Our target is a probable acetyltransferase from bacteria.

Here is its sequence: MWPVPPTPEPHSVHSLDIETPRLLLHPLQESDAPFILELVNEPAFLANIGDKDVHDLAGARNYIEKGPQASYRQHGHGLLMVALRDNGEPVGICGLVKRDSLPYPDIGYAFLQRHWGRGYASEAGAACLEHGRNALGIICVVGITAPHNQGSIRVLEKLGLVYDRTLDLPGIDGPSLYFVPSGSEPG

And here is the starting minibinder: EKVFKSEEEVKEYFLKVADKYAKYYGVDSFEYEFYPIENGYFFAFKLIVDGKEVPLFYFVYNPKRRQ

In silico complex, binder last:
Amino acid sequence: MWPVPPTPEPHSVHSLDIETPRLLLHPLQESDAPFILELVNEPAFLANIGDKDVHDLAGARNYIEKGPQASYRQHGHGLLMVALRDNGEPVGICGLVKRDSLPYPDIGYAFLQRHWGRGYASEAGAACLEHGRNALGIICVVGITAPHNQGSIRVLEKLGLVYDRTLDLPGIDGPSLYFVPSGSEPG
Amino acid sequence: EKVFKSEEEVKEYFLKVADKYAKYYGVDSFEYEFYPIENGYFFAFKLIVDGKEVPLFYFVYNPKRRQ
Repeated sequence: MWPVPPTPEPHSVHSLDIETPRLLLHPLQESDAPFILELVNEPAFLANIGDKDVHDLAGARNYIEKGPQASYRQHGHGLLMVALRDNGEPVGICGLVKRDSLPYPDIGYAFLQRHWGRGYASEAGAACLEHGRNALGIICVVGITAPHNQGSIRVLEKLGLVYDRTLDLPGIDGPSLYFVPSGSEPG
Repeated sequence: EKVFKSEEEVKEYFLKVADKYAKYYGVDSFEYEFYPIENGYFFAFKLIVDGKEVPLFYFVYNPKRRQ
């Protein structure tokens, strides 16, 4: 993580950087392209999420520009790089995603398989939800996942979401499970 | 608690933040984006330090959200 100066922080001003006990989440940049290329081409990513058609560093840079970076500019949120606080090692992506096909943002995440089983997705996801509420005024966040993706289902449940129904979504092959906040406040 | 009275005040605050970052890195200027979003304002700026790319810095201002 790049060093930053101390900044006076009026209560209503928030950086898009998010810190957790073990993780630092920050906006994706062109220099993250090698990591994105690795992540989106892992067999687990392809099986659980799908093929993003990213084949080289130029494609990965374009993915970052047209996806997450465009989302930050349009919505003030999107998928963030997730790195270990201790050494800066990138481990995944996590953030609030707004899809035209859904009425609320959804919590999205993907981690390198060698980093699974350590609670990173739940930790990053919880921090993104809290940041969305406190910084962005986003009170309702949903989740979607493939029915066979048991790890993702468990993460959504740990984040306090409950299964609502199965949907077909544009651009996604096969059905998606749709999760909504449990006992949520009107919103 | 600081509450800004106008878009112009929010922008002026964010430009001061970017200037503080520029001075911290020893550069003269920055490029920035500023515009409204659903619940406030978005600000981003970029520095280039002696041939090194510095990450984009992103901020939002979200005035009180009480219902």

Every structure and outcome you'll hear about is a computed prediction, untested by experiment.

We begin with D28S+L56I+F57Y+F59K, and predicted affinity falls below that of the starting design, our incumbent. One edit sits in the binder's first strand and the rest in its third. Neither design docks convincingly, so contacts can't tell us why.

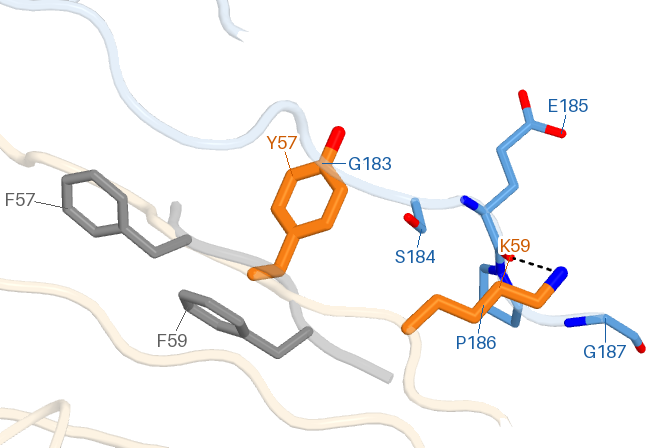
F59K and F57Y near target residues G183 to G187, with the old binder overlaid on the new pose, old side chains in gray, new ones in orange and the target in blue. Throughout, dashed lines are the polar contacts of just the one model drawn; a bond that most other predictions lack is treated as absent in the text.

Next comes E1W+F59H, which seems to hurt predicted binding. It puts a large aromatic at the binder's N-terminus and a more polar ring in the third strand, and there is still no reliable interface to read.

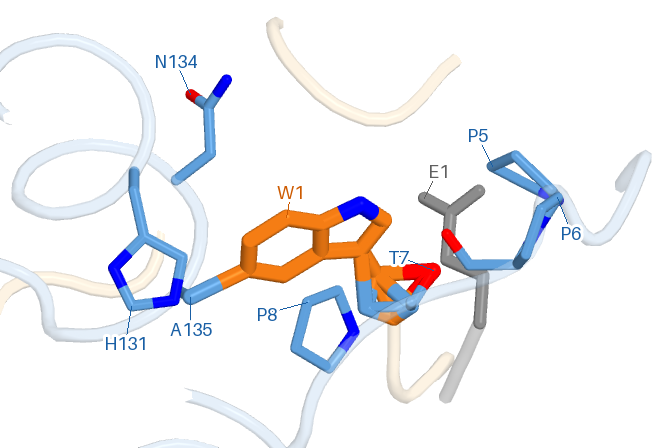
E1W in an overlay, with target residues P5 to P8, H131, N134 and A135.

Y24F+E33A+P55A+F59H leaves us with a weaker predicted binder. The binder's first helix loses a hydroxyl, two strand positions become alanine, and the histidine appears again. Its placement on the target remains uncertain.

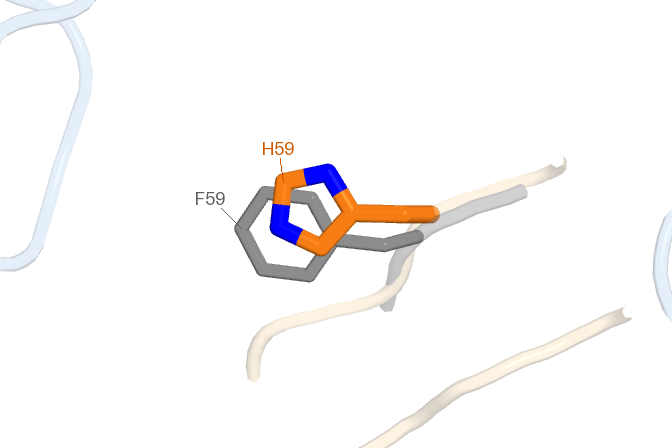
F59H in an overlay, with no target residue near enough to draw.

Once Y25V+I37V is introduced, the binder is expected to bind more weakly. Both side chains shrink, one in the first helix and one in a loop, but without a trustworthy complex we can't blame either.

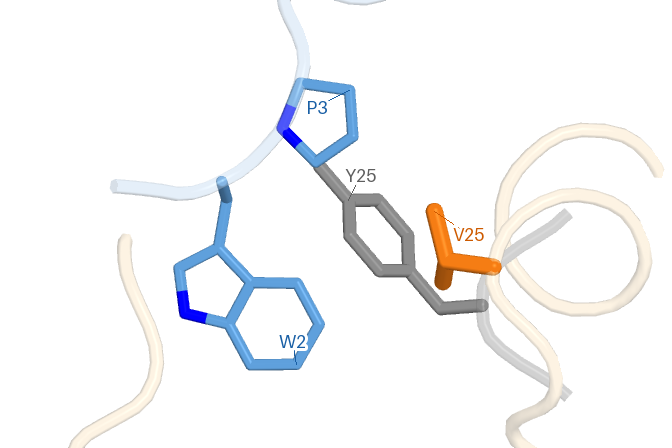
Y25V in an overlay beside target W2 and P3.

So here's the deal with Y24L+I37W+E53R+R65K: it is predicted to bind worse. These edits span helix, strand and loops without settling the binder anywhere, and the starting design remains the incumbent.

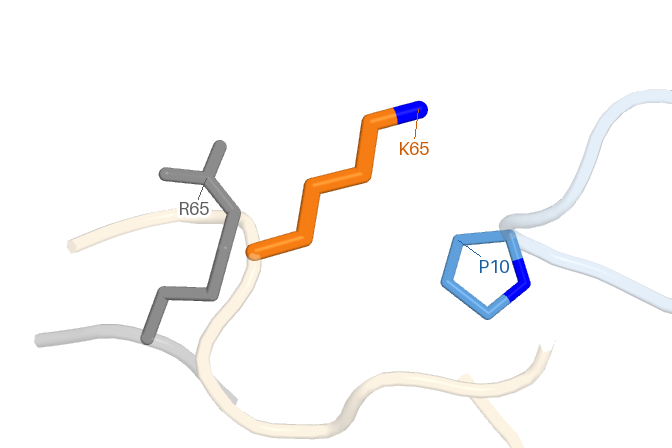
R65K in an overlay beside target P10.

With Y35R+I37L+F57Y, predicted affinity improves greatly, and we have a new incumbent with a definite interface. Binder R35, in the first strand, lies against target R73, presumably using its hydrocarbon stem, since both are positive. In the following loop, binder L37 nestles against target H75 and G76, where glycine's lack of a side chain may leave room for leucine. Binder Y57 makes no lasting contact. The edits arrive together, so they share the credit.

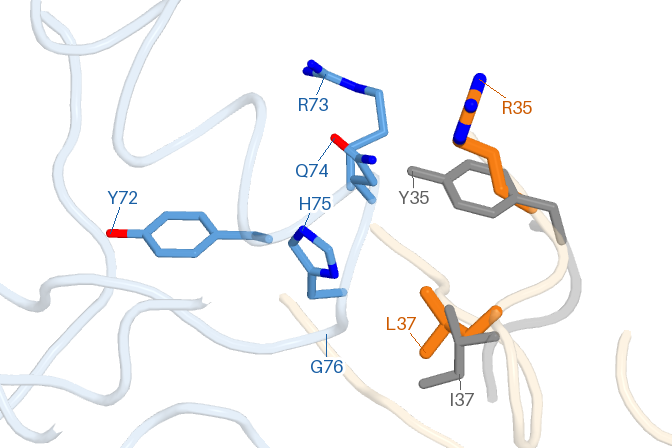
I37L and Y35R with target residues Y72 to G76.

Now take Y24F+Y25F+K52R+Y57I, which seems to hurt predicted binding badly. In the incumbent, binder Y24 rests on target V4, and binder Y25 hydrogen-bonds to the backbone of target W2. Phenylalanine has no hydroxyl for that bond, which may be why the variant no longer docks reliably. Binder positions 52 and 57 have no steady target contact to lose, though edits there could disturb the fold.

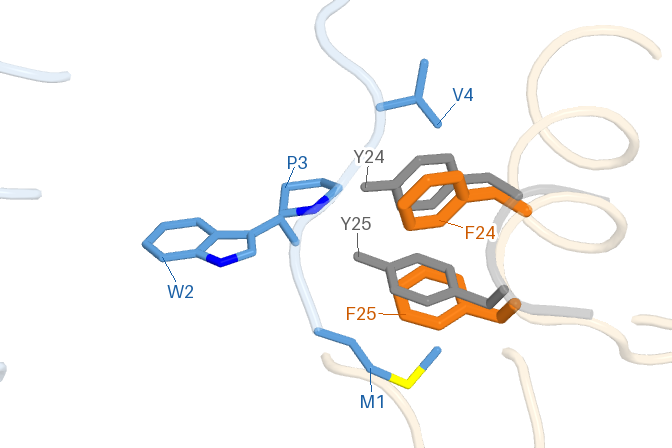
Y25F and Y24F overlaid on the earlier pose, with target residues M1 to V4.

F14L+R35L+L37I leaves the design a weaker binder in the prediction. Binder F14, in the first helix, presses against target V13, whereas the smaller leucine only grazes it. Binder L35 still meets target R73, but binder I37 keeps target H75 and loses G76. That thinner packing plausibly outweighs a new hydrogen bond from binder N62 to the backbone of target A135.

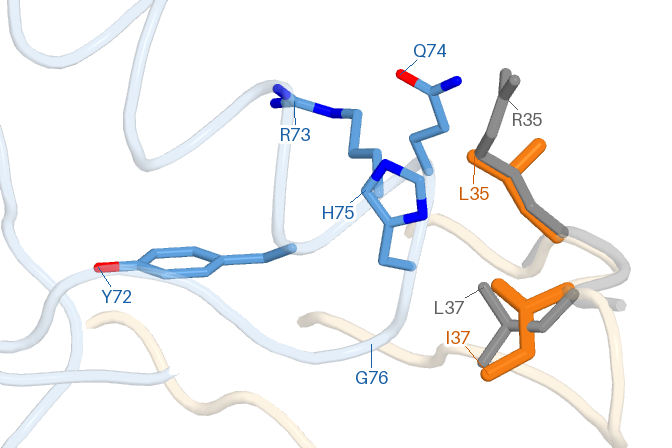
L37I and R35L with target residues Y72 to G76.

Once F14L+K20Y+R35F is introduced, modelled binding weakens. Again leucine hardly reaches target V13. Binder K20, in the same helix, hydrogen-bonds to target T7, and the tyrosine replacing it finds no steady partner. Binder F35 stays against target R73, so the visible losses are in the helix.

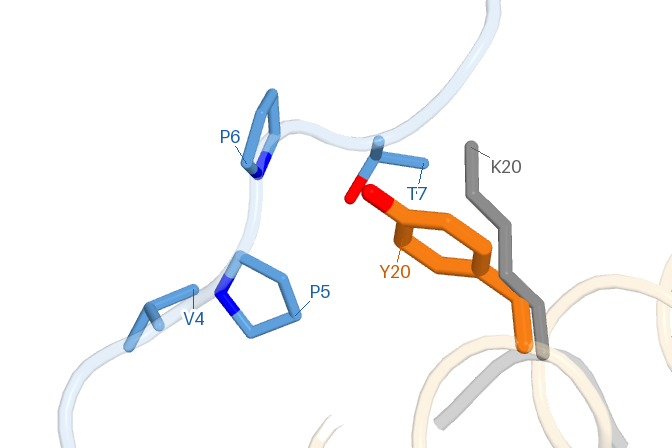
K20Y with target residues V4 to T7.

Here's the story with E1R+F14L+R35Y+P63V: it is predicted to bind worse. Binder R1 gains contact with target H11, and binder Y35 stays on target R73. But binder E33 slips off that arginine, position 63 loses its faint touch on target S12, and L14 again only brushes target V13. The recurring F14L looks suspicious, although we haven't seen it alone.

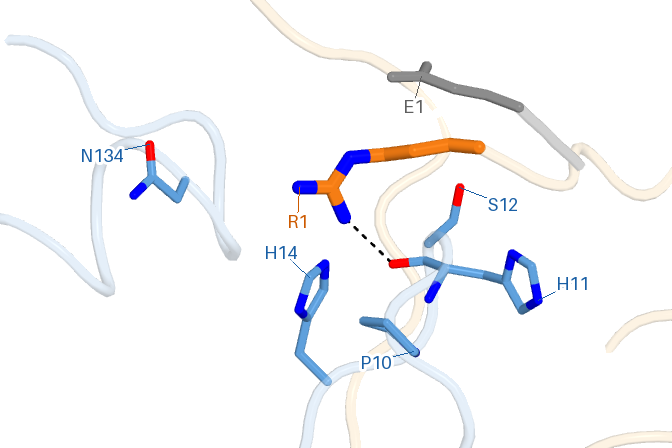
E1R with target P10, H11, S12, H14 and N134.

For N39R+F42M, computed affinity improves, and this becomes the incumbent. The longer arginine lets binder loop position 39 skim target L136 and G137, where asparagine has no steady contact. In the second strand, flexible M42 keeps the phenylalanine's contact with target R73 but gives up Y72. Meanwhile binder P55 settles against target W2, so a small shift in seating may contribute.

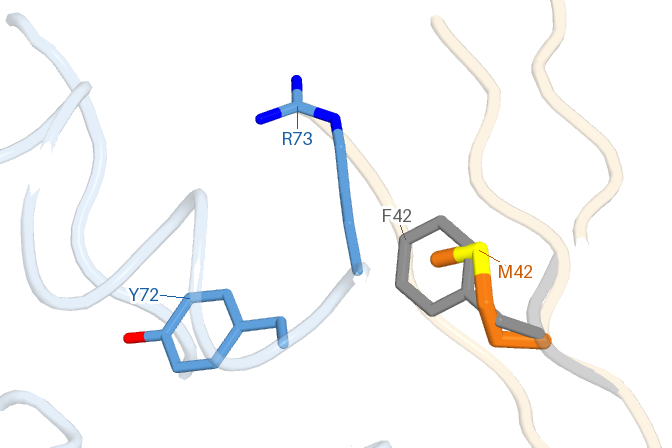
F42M with target Y72 and R73.

Then L56K+R65K seems to help predicted binding, and we carry both edits forward. Binder position 56 keeps its backbone hydrogen bond to target Q29, and loop position 65 has no steady contact before or after. The gains appear elsewhere: binder E1 meets target H11, and binder R35 hydrogen-bonds to the backbone of target R73. The edited residues' own contacts don't explain this result.

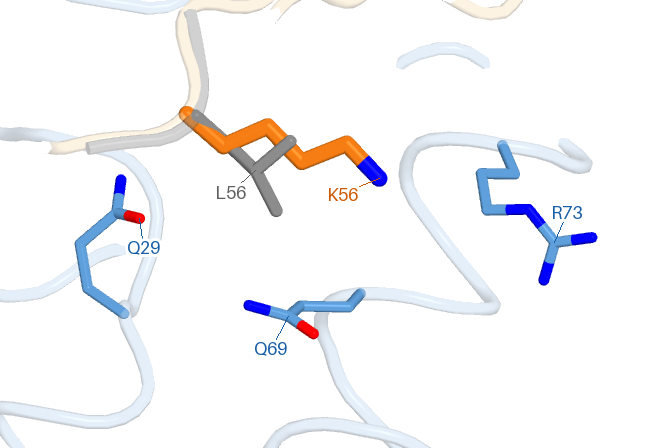
L56K with target Q29, Q69 and R73.

E1Q+Y25E+K56N+V60K leaves us with a far weaker predicted binder, lacking any dependable placement. In the incumbent, binder Y25 covers target W2, P3 and P5 and hydrogen-bonds to the P3 backbone. Binder V60 pairs backbones with target H14 and tucks against L16, G76 and L136. Putting charges into these largely nonpolar spots is probably costly. The other edits may matter too, since binder E1 contacts target H11 and S12, and binder K56 bonds to target Q29.

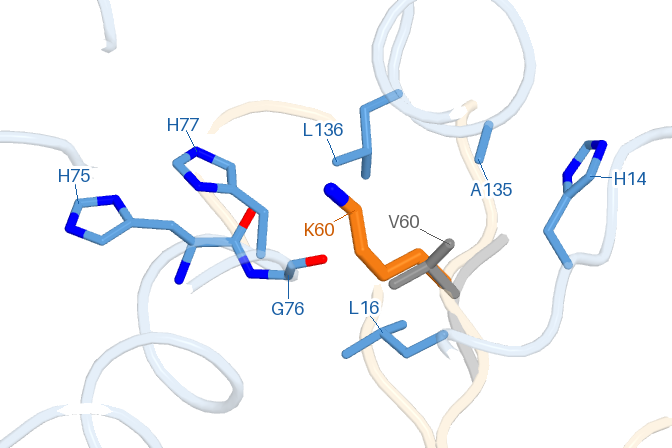
V60K overlaid on the earlier pose, with target residues including H14, L16, G76 and L136.

Once Y21G+N62P is introduced, predicted binding becomes much weaker and the docking uncertain. Glycine removes the helix ring that rests on target V4 and P5. Binder N62, just past the third strand, pairs backbones with target S12 and hydrogen-bonds to the backbone of target L136. Proline has neither a backbone NH nor a side-chain amide, so either edit could remove an anchor.

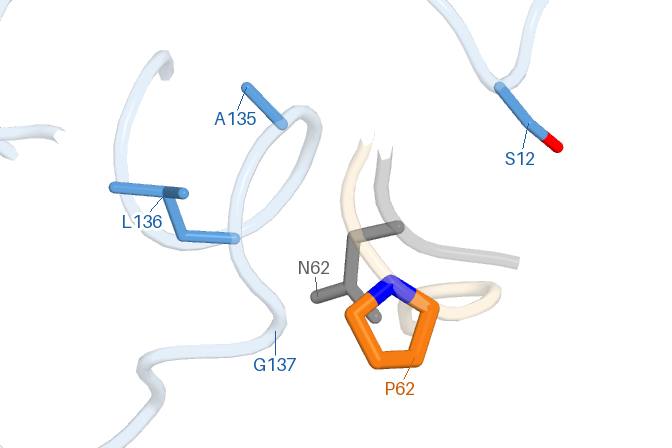
N62P overlaid on the earlier pose, with target S12, A135, L136 and G137.

So here's the deal with V17I+R35I+E53V+P55R: it is predicted to bind better, and it takes over as incumbent. The slightly larger I17 reaches from the binder's helix to target P8. Binder I35 stays against target R73, giving up a hydrogen bond but removing a close pairing of positive charges. In the third strand, V53 loses the glutamate's contact with target S31, while R55 keeps the proline's contacts with target W2 and Q29.

Elsewhere, binder K56 gains a salt bridge to target E30 and a hydrogen bond to Q69, and binder M42 reaches target L16. Together these gains seem to outweigh the packing that binder E1, K2 and Y21 lose with target H11, P10 and V4, respectively.

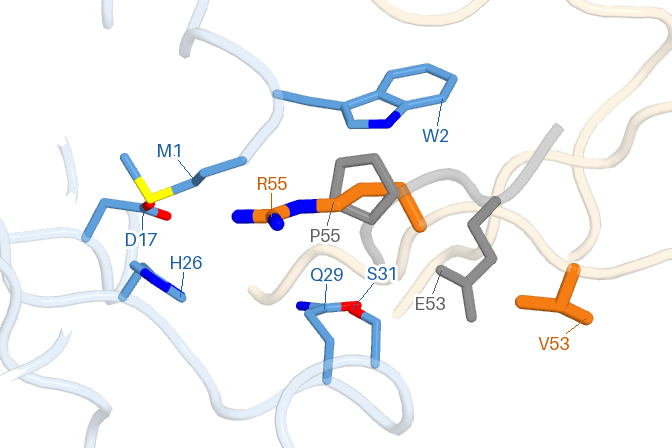
P55R and E53V with target residues including W2, Q29 and S31.

With D28K+V54L, predicted affinity stays about the same, and we keep the incumbent. Binder position 28 makes no steady target contact with either charge. Binder L54 loses the valine's contact with target W2, and binder R39 loses a hydrogen bond to the backbone of target G137. Binder E1 regains target H11, perhaps compensating.

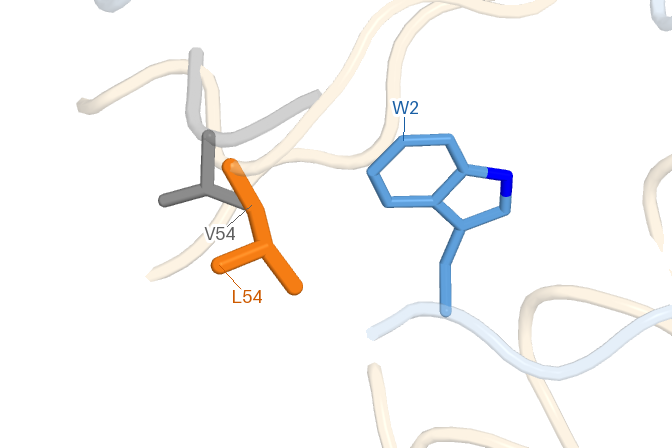
V54L beside target W2.

The best design, then, carries V17I+Y35I+I37L+N39R+F42M+E53V+P55R+L56K+F57Y+R65K, and it is predicted to bind far better than the start, with a confidently modelled interface.

Here is its sequence: EKVFKSEEEVKEYFLKIADKYAKYYGVDSFEYEFIPLERGYMFAFKLIVDGKVVRKYYFVYNPKKRQ

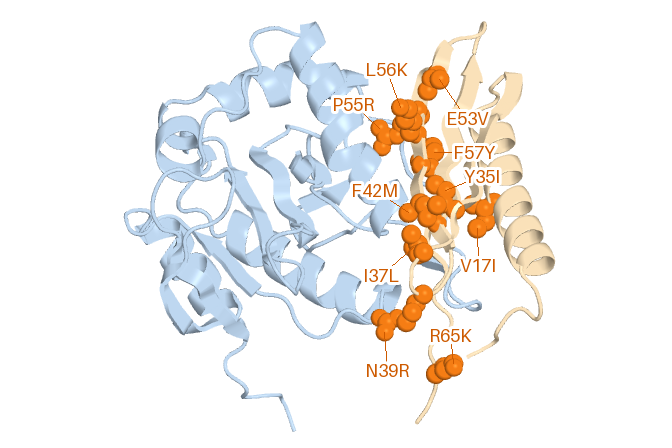
The whole final complex, with the target pale blue, the binder pale orange and side chains that differ from the start as orange spheres.

So what does this target want? The predictions favor a binder strand and adjoining loop that pair backbones with it, with binder Y58, V60 and N62 opposite target L16, H14 and S12. They also favor an aromatic and aliphatic helix face along the target's proline-rich N-terminal stretch: binder Y13, F14 and I17 by target P8 and V13, and binder Y21, Y24 and Y25 by target P5, with Y25 also covering W2 and bonding to the P3 backbone.

Around that core, they favor leucine at binder position 37 against target H75 and G76, and methionine at 42 against target L16 and G76. Target R73 is met by an uncharged binder I35 and an acidic E33, and target E30 by a basic K56.

With the caution that every variant combines edits, the predictions argue against putting charges at binder positions 25 and 60, stripping the hydroxyls from 24 and 25, shrinking the aromatics at 14 and 21, or placing a proline at 62.